A minibinder on the tail assembly chaperone of Anaerofustis

The surface covered by the binder on this tail assembly chaperone from Anaerofustis was made of helices and loops. A helix near the C terminus ran into a phenylalanine-rich tail, and beside it lay a short helical stretch and loop from earlier in the chain. The binder had 66 residues and two main helices.

The target sequence, possibly one domain of the protein: MLEINGKTYELKYTVGRIRMIEDTLGISLMATMVNANGMLSTSQLCNFIAFGLKENGKDYVDFNEGIKIADELLEKKGYANITTTVIEAIQRDCPFFFQAD

The starting binder: SVRPGQRLTAEEKRRLREEPFAAYARELRRINDDHGGDVELFARLHQEAFRALLAAIRAVNDAPDA

The predicted pose of the binder on its target:
Amino acid sequence: MLEINGKTYELKYTVGRIRMIEDTLGISLMATMVNANGMLSTSQLCNFIAFGLKENGKDYVDFNEGIKIADELLEKKGYANITTTVIEAIQRDCPFFFQAD
Amino acid sequence: SVRPGQRLTAEEKRRLREEPFAAYARELRRINDDHGGDVELFARLHQEAFRALLAAIRAVNDAPDA
């Protein structure tokens, strides 16, 4: 759960949201994670947040708003905390990325 | 806890992948809690933890199918 400006948000990564991230950035999520040993760039991290942000009990946040919130989260919480939060959400929601079957 | 050459069913592989992910999640949280204010140390320790995860997952994935 993420809190900014008195509102609470969660990250939720469906297969569809992951596809949107990969299509928008022109990347493979798994190749990027493997090549960087888990360290996303600031731009990648902000996009992962923007496409994954849901306000509690509501729909996904609009992308432009999501990017603004992502910038603010990174600025206020720091790279390590935000990276950890994003990775935890991806592991929770997308265990299929690490399966070979 | 996968031995070289050990044969595993798909269900056994799914179960065996659970602990590496759980261990990585615990380690990432610990690294962030202990060293989140030191980006260079966070990055080194996280990369080590991530490499350990990939190695453990590869060991399960490479086991021959039962």

All structures and outcomes here were computed, and they remain predictions that no experiment has checked. Each mutant was compared with the template, the best design up to that point. The first template was the starting binder, which had no reliable placement on the target.

The mutant A25->L with F50->A, one edit in each helix, ranked lower. Like the template, it found no definite position on the target, so there were no contacts to explain the drop.

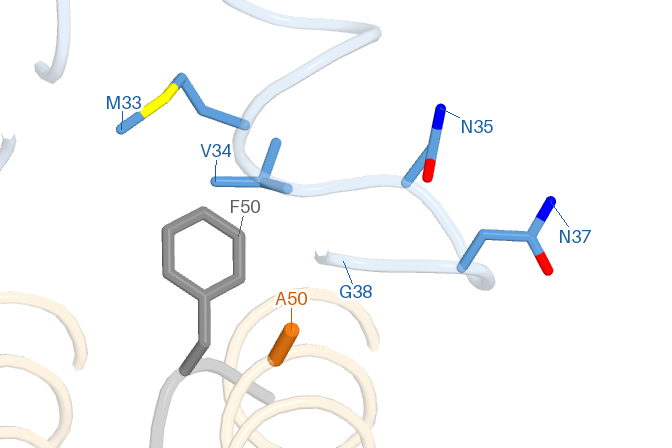
F50->A near target M33, V34 and N37, with the old side chain gray, the new one orange and target residues blue. Here and below, any dashes link polar atoms that lie close in one sampled model; the description keeps to bonds found in a majority of the models.

F42->L, in the second helix, also ranked lower. An aromatic ring gave way to a smaller aliphatic side chain, but with neither design docked convincingly, the cause could not be traced.

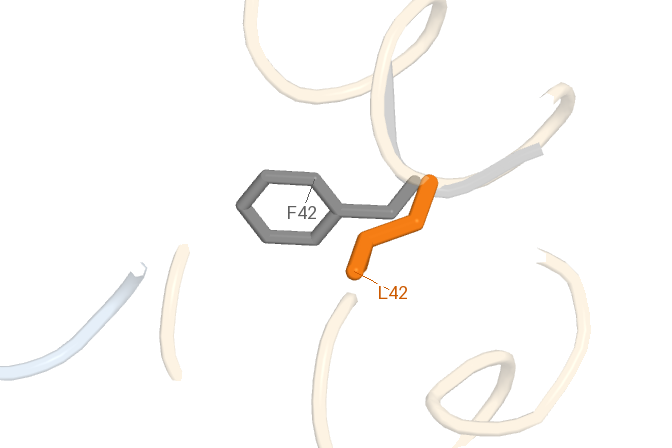
F42->L, with the old binder laid onto the new pose and no target residue near enough to draw.

A25->V with H46->Q ranked far higher, and a well-defined complex appeared. V25, in the first helix, lay against target E88 and Q91. Q46, in the second, hydrogen-bonded to the backbone of target N37 and touched G38 and M39. Valine plausibly supplied a compact surface against the target helix, while the flexible glutamine amide could reach the loop backbone. The shares of the two edits could not be separated, and both entered the template.

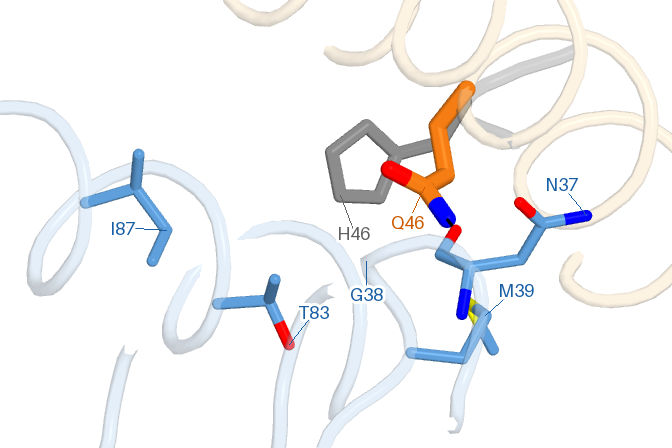
H46->Q with target N37, G38, M39, T83 and I87.

With N32->D, in the first helix, the design ranked far lower. N32 had rested on target A80 and T84 and hydrogen-bonded to the backbone of N81, whereas the mutant had no dependable pose. Aspartate has nearly the same shape but is charged and lacks the amide NH2, which suggested that this site needed a hydrogen-bond donor.

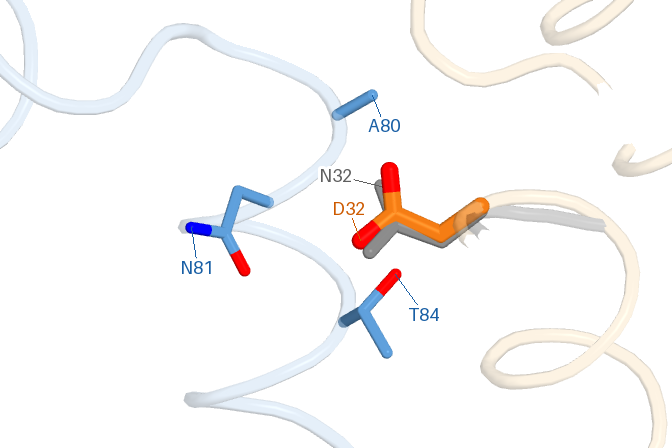
N32->D laid onto the earlier pose, beside target A80, N81 and T84.

L28->M with R51->G ranked far lower, and the docking became uncertain. L28, in the first helix, had sat against target T84 and I87, while R51, in the second, only grazed target N37. Methionine may have fitted less snugly than branched leucine, or glycine may have weakened the helix.

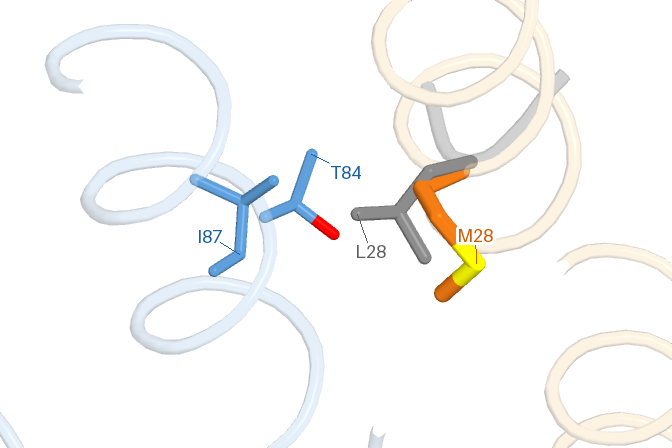
L28->M laid onto the earlier pose, beside target T84 and I87.

The pair N32->I and G36->V ranked far lower too, leaving no clear binding mode. Isoleucine could not make the hydrogen bond from N32 to the target N81 backbone. G36, in the loop between the binder's helices, had only brushed target A80, but valine may have strained a turn that glycine accommodated easily.

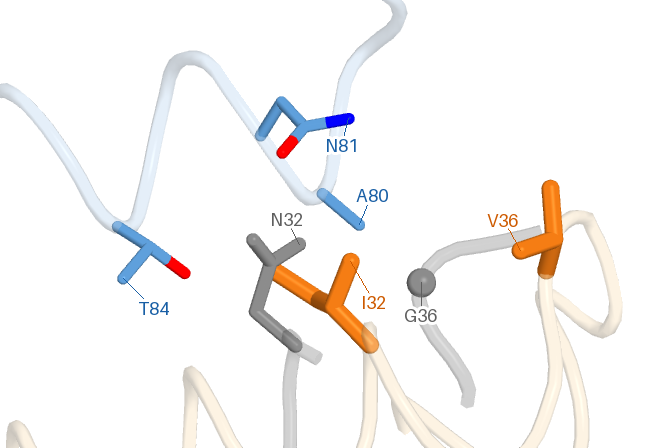
N32->I and G36->V with target A80, N81 and T84.

F50->N ranked higher. The phenylalanine had spread over target M33, V34, N37, G38 and F98. Asparagine kept the contact with N37 and made a hydrogen bond to the M33 backbone. Elsewhere, binder R14 gained a backbone hydrogen bond to target Q99, Y24 met target M33, and N32 packed against target N81. Binder F21, F42 and Q46 lost their contacts with target I90, Y79 and G38, respectively. A small amide able to pair with the backbone apparently suited this spot better than a broad ring, perhaps by letting the binder settle differently. N50 was carried forward.

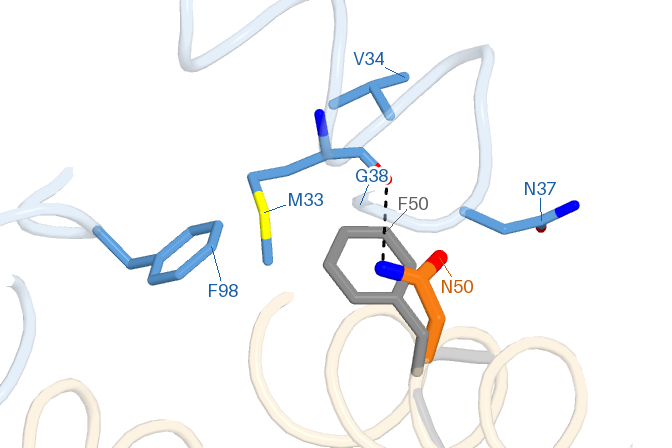
F50->N with target M33, V34, N37, G38 and F98.

R29->H with L54->Q ranked far lower, with no trustworthy pose. R29, in the first helix, had lain on target T84 and formed a salt bridge with E88, which the shorter, mostly neutral histidine would be unlikely to keep. L54, in the second helix, had covered target V34, a nonpolar partner less suited to glutamine. Either loss might have been enough.

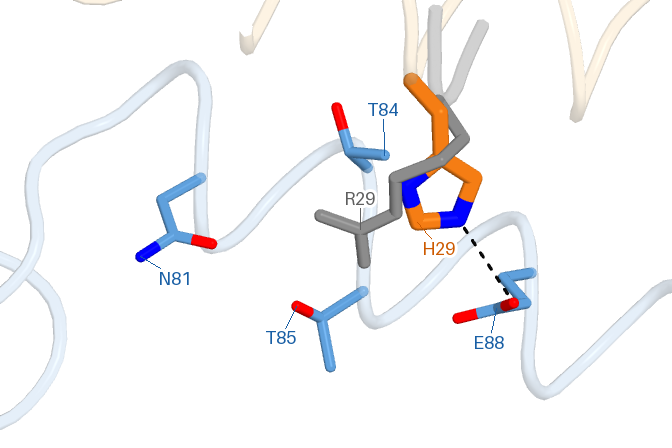
R29->H with target N81, T84, T85 and E88.

Combining E18->D with L54->R gave a mutant that ranked far lower and could not be placed reliably. E18, in the first helix, had lain along target P95 and F96, and aspartate offered one methylene less for that contact. Arginine put a charge where leucine had met target V34. Both polar replacements of L54 thus accompanied large drops, though neither was tested alone.

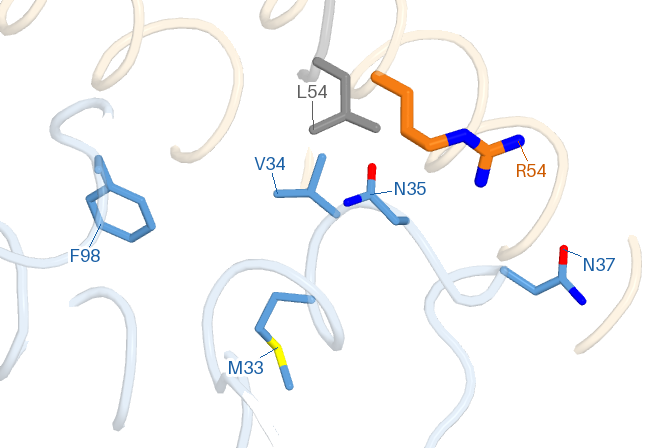
L54->R with target M33, V34, N35, N37 and F98.

K13->L with F42->L ranked far lower, and the defined complex was lost. K13, in the first helix, had no persistent contact with the target, whereas F42 had rested on target A80 and T83. The missing ring was the likelier cause, since F42->L alone had lowered the starting design.

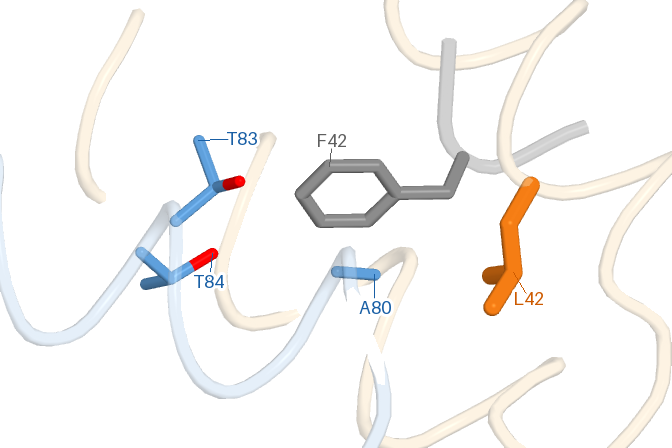
F42->L with target A80, T83 and T84.

For L28->M with Q46->M, the rank was far lower and the pose unresolved. L28 had touched target I87. Q46 had hydrogen-bonded to the backbone of target N37 and G38 and leaned on M39. Methionine is about as long as glutamine but cannot replace those bonds. Because L28->M had also figured in an earlier large drop, the blame could not be assigned to position 46 alone.

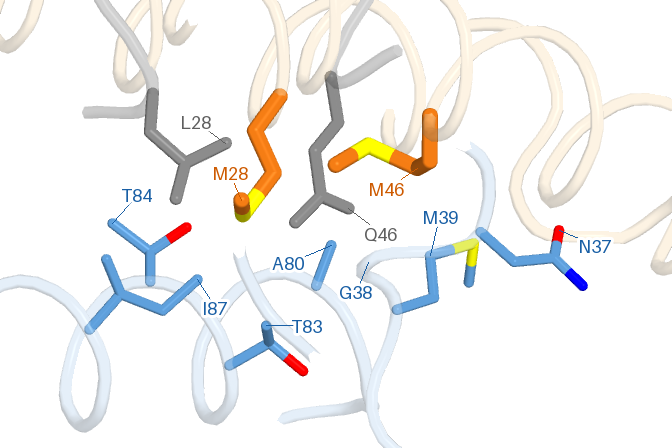
Q46->M and L28->M with target N37, G38, M39, A80, T83, T84 and I87.

N32->D, now made on the template containing N50, again ranked far lower. N32 had been touching target N81 and T84 and bonding to the N81 backbone, and once more aspartate left the binder without a settled position. The repetition strengthened the case for a neutral amide here.

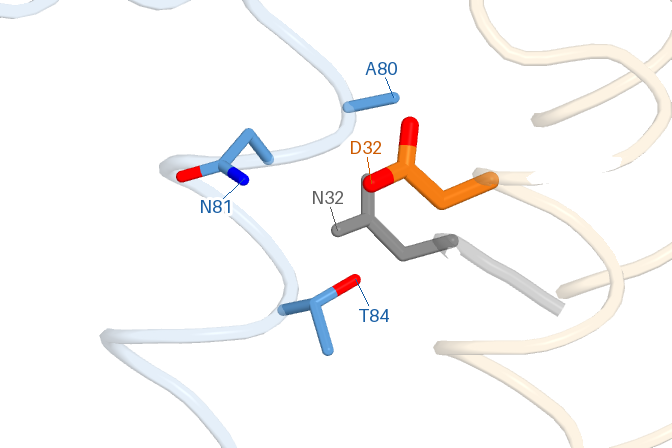
N32->D with target A80, N81 and T84.

R14->F with F21->R, both in the first helix, ranked far lower and gave no credible docking. R14 had contacted target Q99, partly through a backbone hydrogen bond, and F21 had nestled against target Q91, F97 and F98. The edits exchanged the positions of a charge and a ring, probably leaving each with less suitable neighbours, notably an arginine beside the target's phenylalanines.

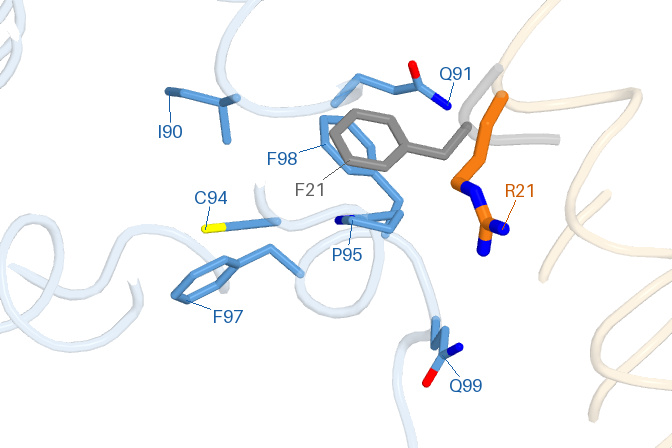
F21->R with target I90, Q91, C94, P95, F97, F98 and Q99.

The mutant E18->Q with G37->D ranked higher. Q18 lay on target P95 and F96 just as the glutamate had, and binder position 37, in the loop, made no lasting target contact before or after. The contacts therefore did not explain the gain. Removing a charge beside a nonpolar patch may have helped, as might a change in the loop's conformation. Both edits joined the template.

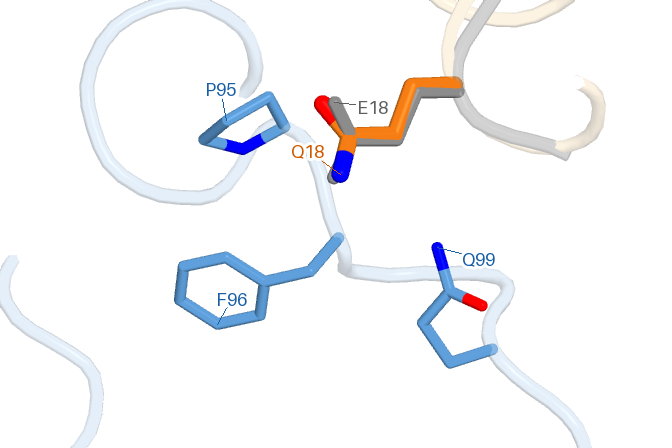
E18->Q with target P95, F96 and Q99.

N50->Q with L53->N, both in the second helix, ranked far lower, and the placement became doubtful. N50 had bonded to the target M33 backbone and touched N37, and an extra methylene could have pushed the amide out of position. L53 had lain against target F98, where asparagine would offer little hydrophobic surface.

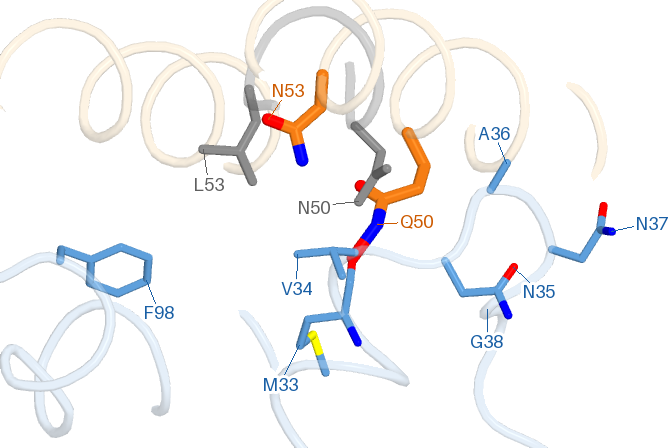
N50->Q and L53->N with target M33, V34, N37 and F98 and their neighbours.

N32->F ranked far lower. This mutant kept a defined pose, with its ring against target A80, N81 and T84, but the hydrogen bond to the N81 backbone was gone. Binder R17 also lost contact with target Q99, and Y24 with target I87. Added bulk did not make up for the amide, consistent with the fact that none of aspartate, isoleucine and phenylalanine has a side-chain donor.

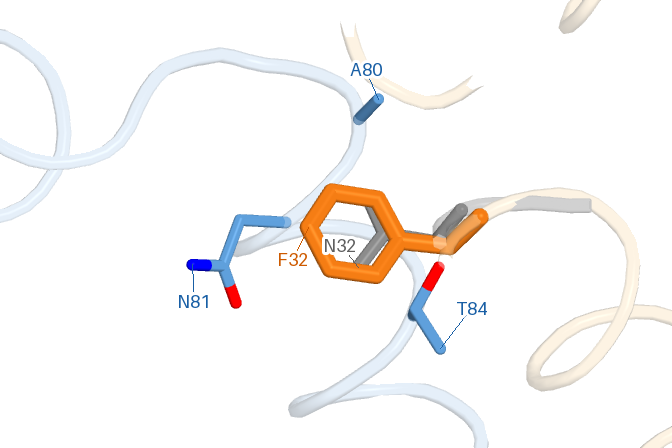
N32->F with target A80, N81 and T84.

A22->M with F42->L ranked far lower and had no secure pose. A22, in the first helix, had been at the fringe of target Q91, where methionine may have been too large. F42 had again been covering target A80 and T83. Every mutant with leucine at 42 had fallen, suggesting that the broader ring mattered.

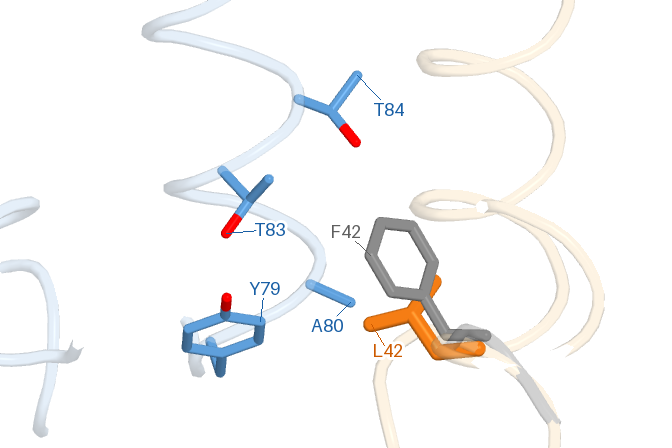
F42->L laid onto the earlier pose, beside target Y79, A80, T83 and T84.

The best design overall carried E18->Q, A25->V, G37->D, H46->Q and F50->N. It ranked far higher than the start and had a confidently predicted interface.

Its sequence: SVRPGQRLTAEEKRRLRQEPFAAYVRELRRINDDHGDDVELFARLQQEANRALLAAIRAVNDAPDA

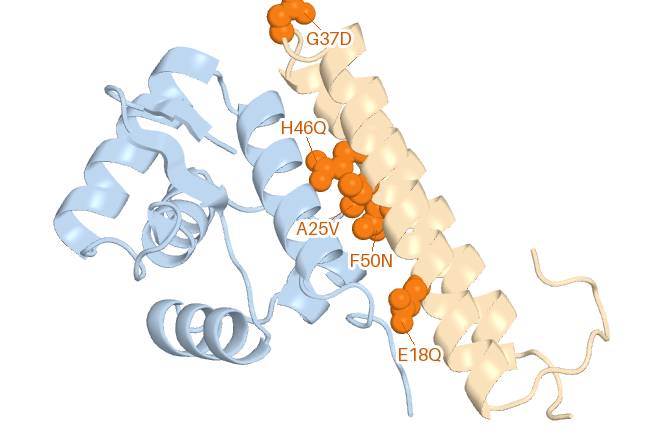
The final complex, with the target pale blue, the binder pale orange and side chains that differ from the start as orange spheres.

The predictions favored a binder that combined small amides at the target's backbone with nonpolar packing between them. Binder N32 bonded to the backbone of target N81, Q46 to that of N37 and G38, and N50 to that of M33. The evidence was most direct at 32 and 50, where single edits isolated the effect.

Along the target helix, the favored side chains were compact V25 and L28 at target I87, aromatic F42 over A80 and T83, and positive R29 opposite E88. Binder Y24 spanned target M33 and I87, and L54 covered V34. At the target's tail, binder F21, L53 and I57 gathered on F98, Q18 lay on P95 and F96, and R14 and R17 formed salt bridges with D101. Support for these came mostly from paired edits or from the modelled contacts alone.

The predictions argued against an acid or a hydrophobe at binder position 32 and against leucine at 42. More tentatively, they disfavored methionine at 28 or 46, a longer amide at 50, loss of the arginine at 29, and polar or charged side chains at 21, 53 and 54.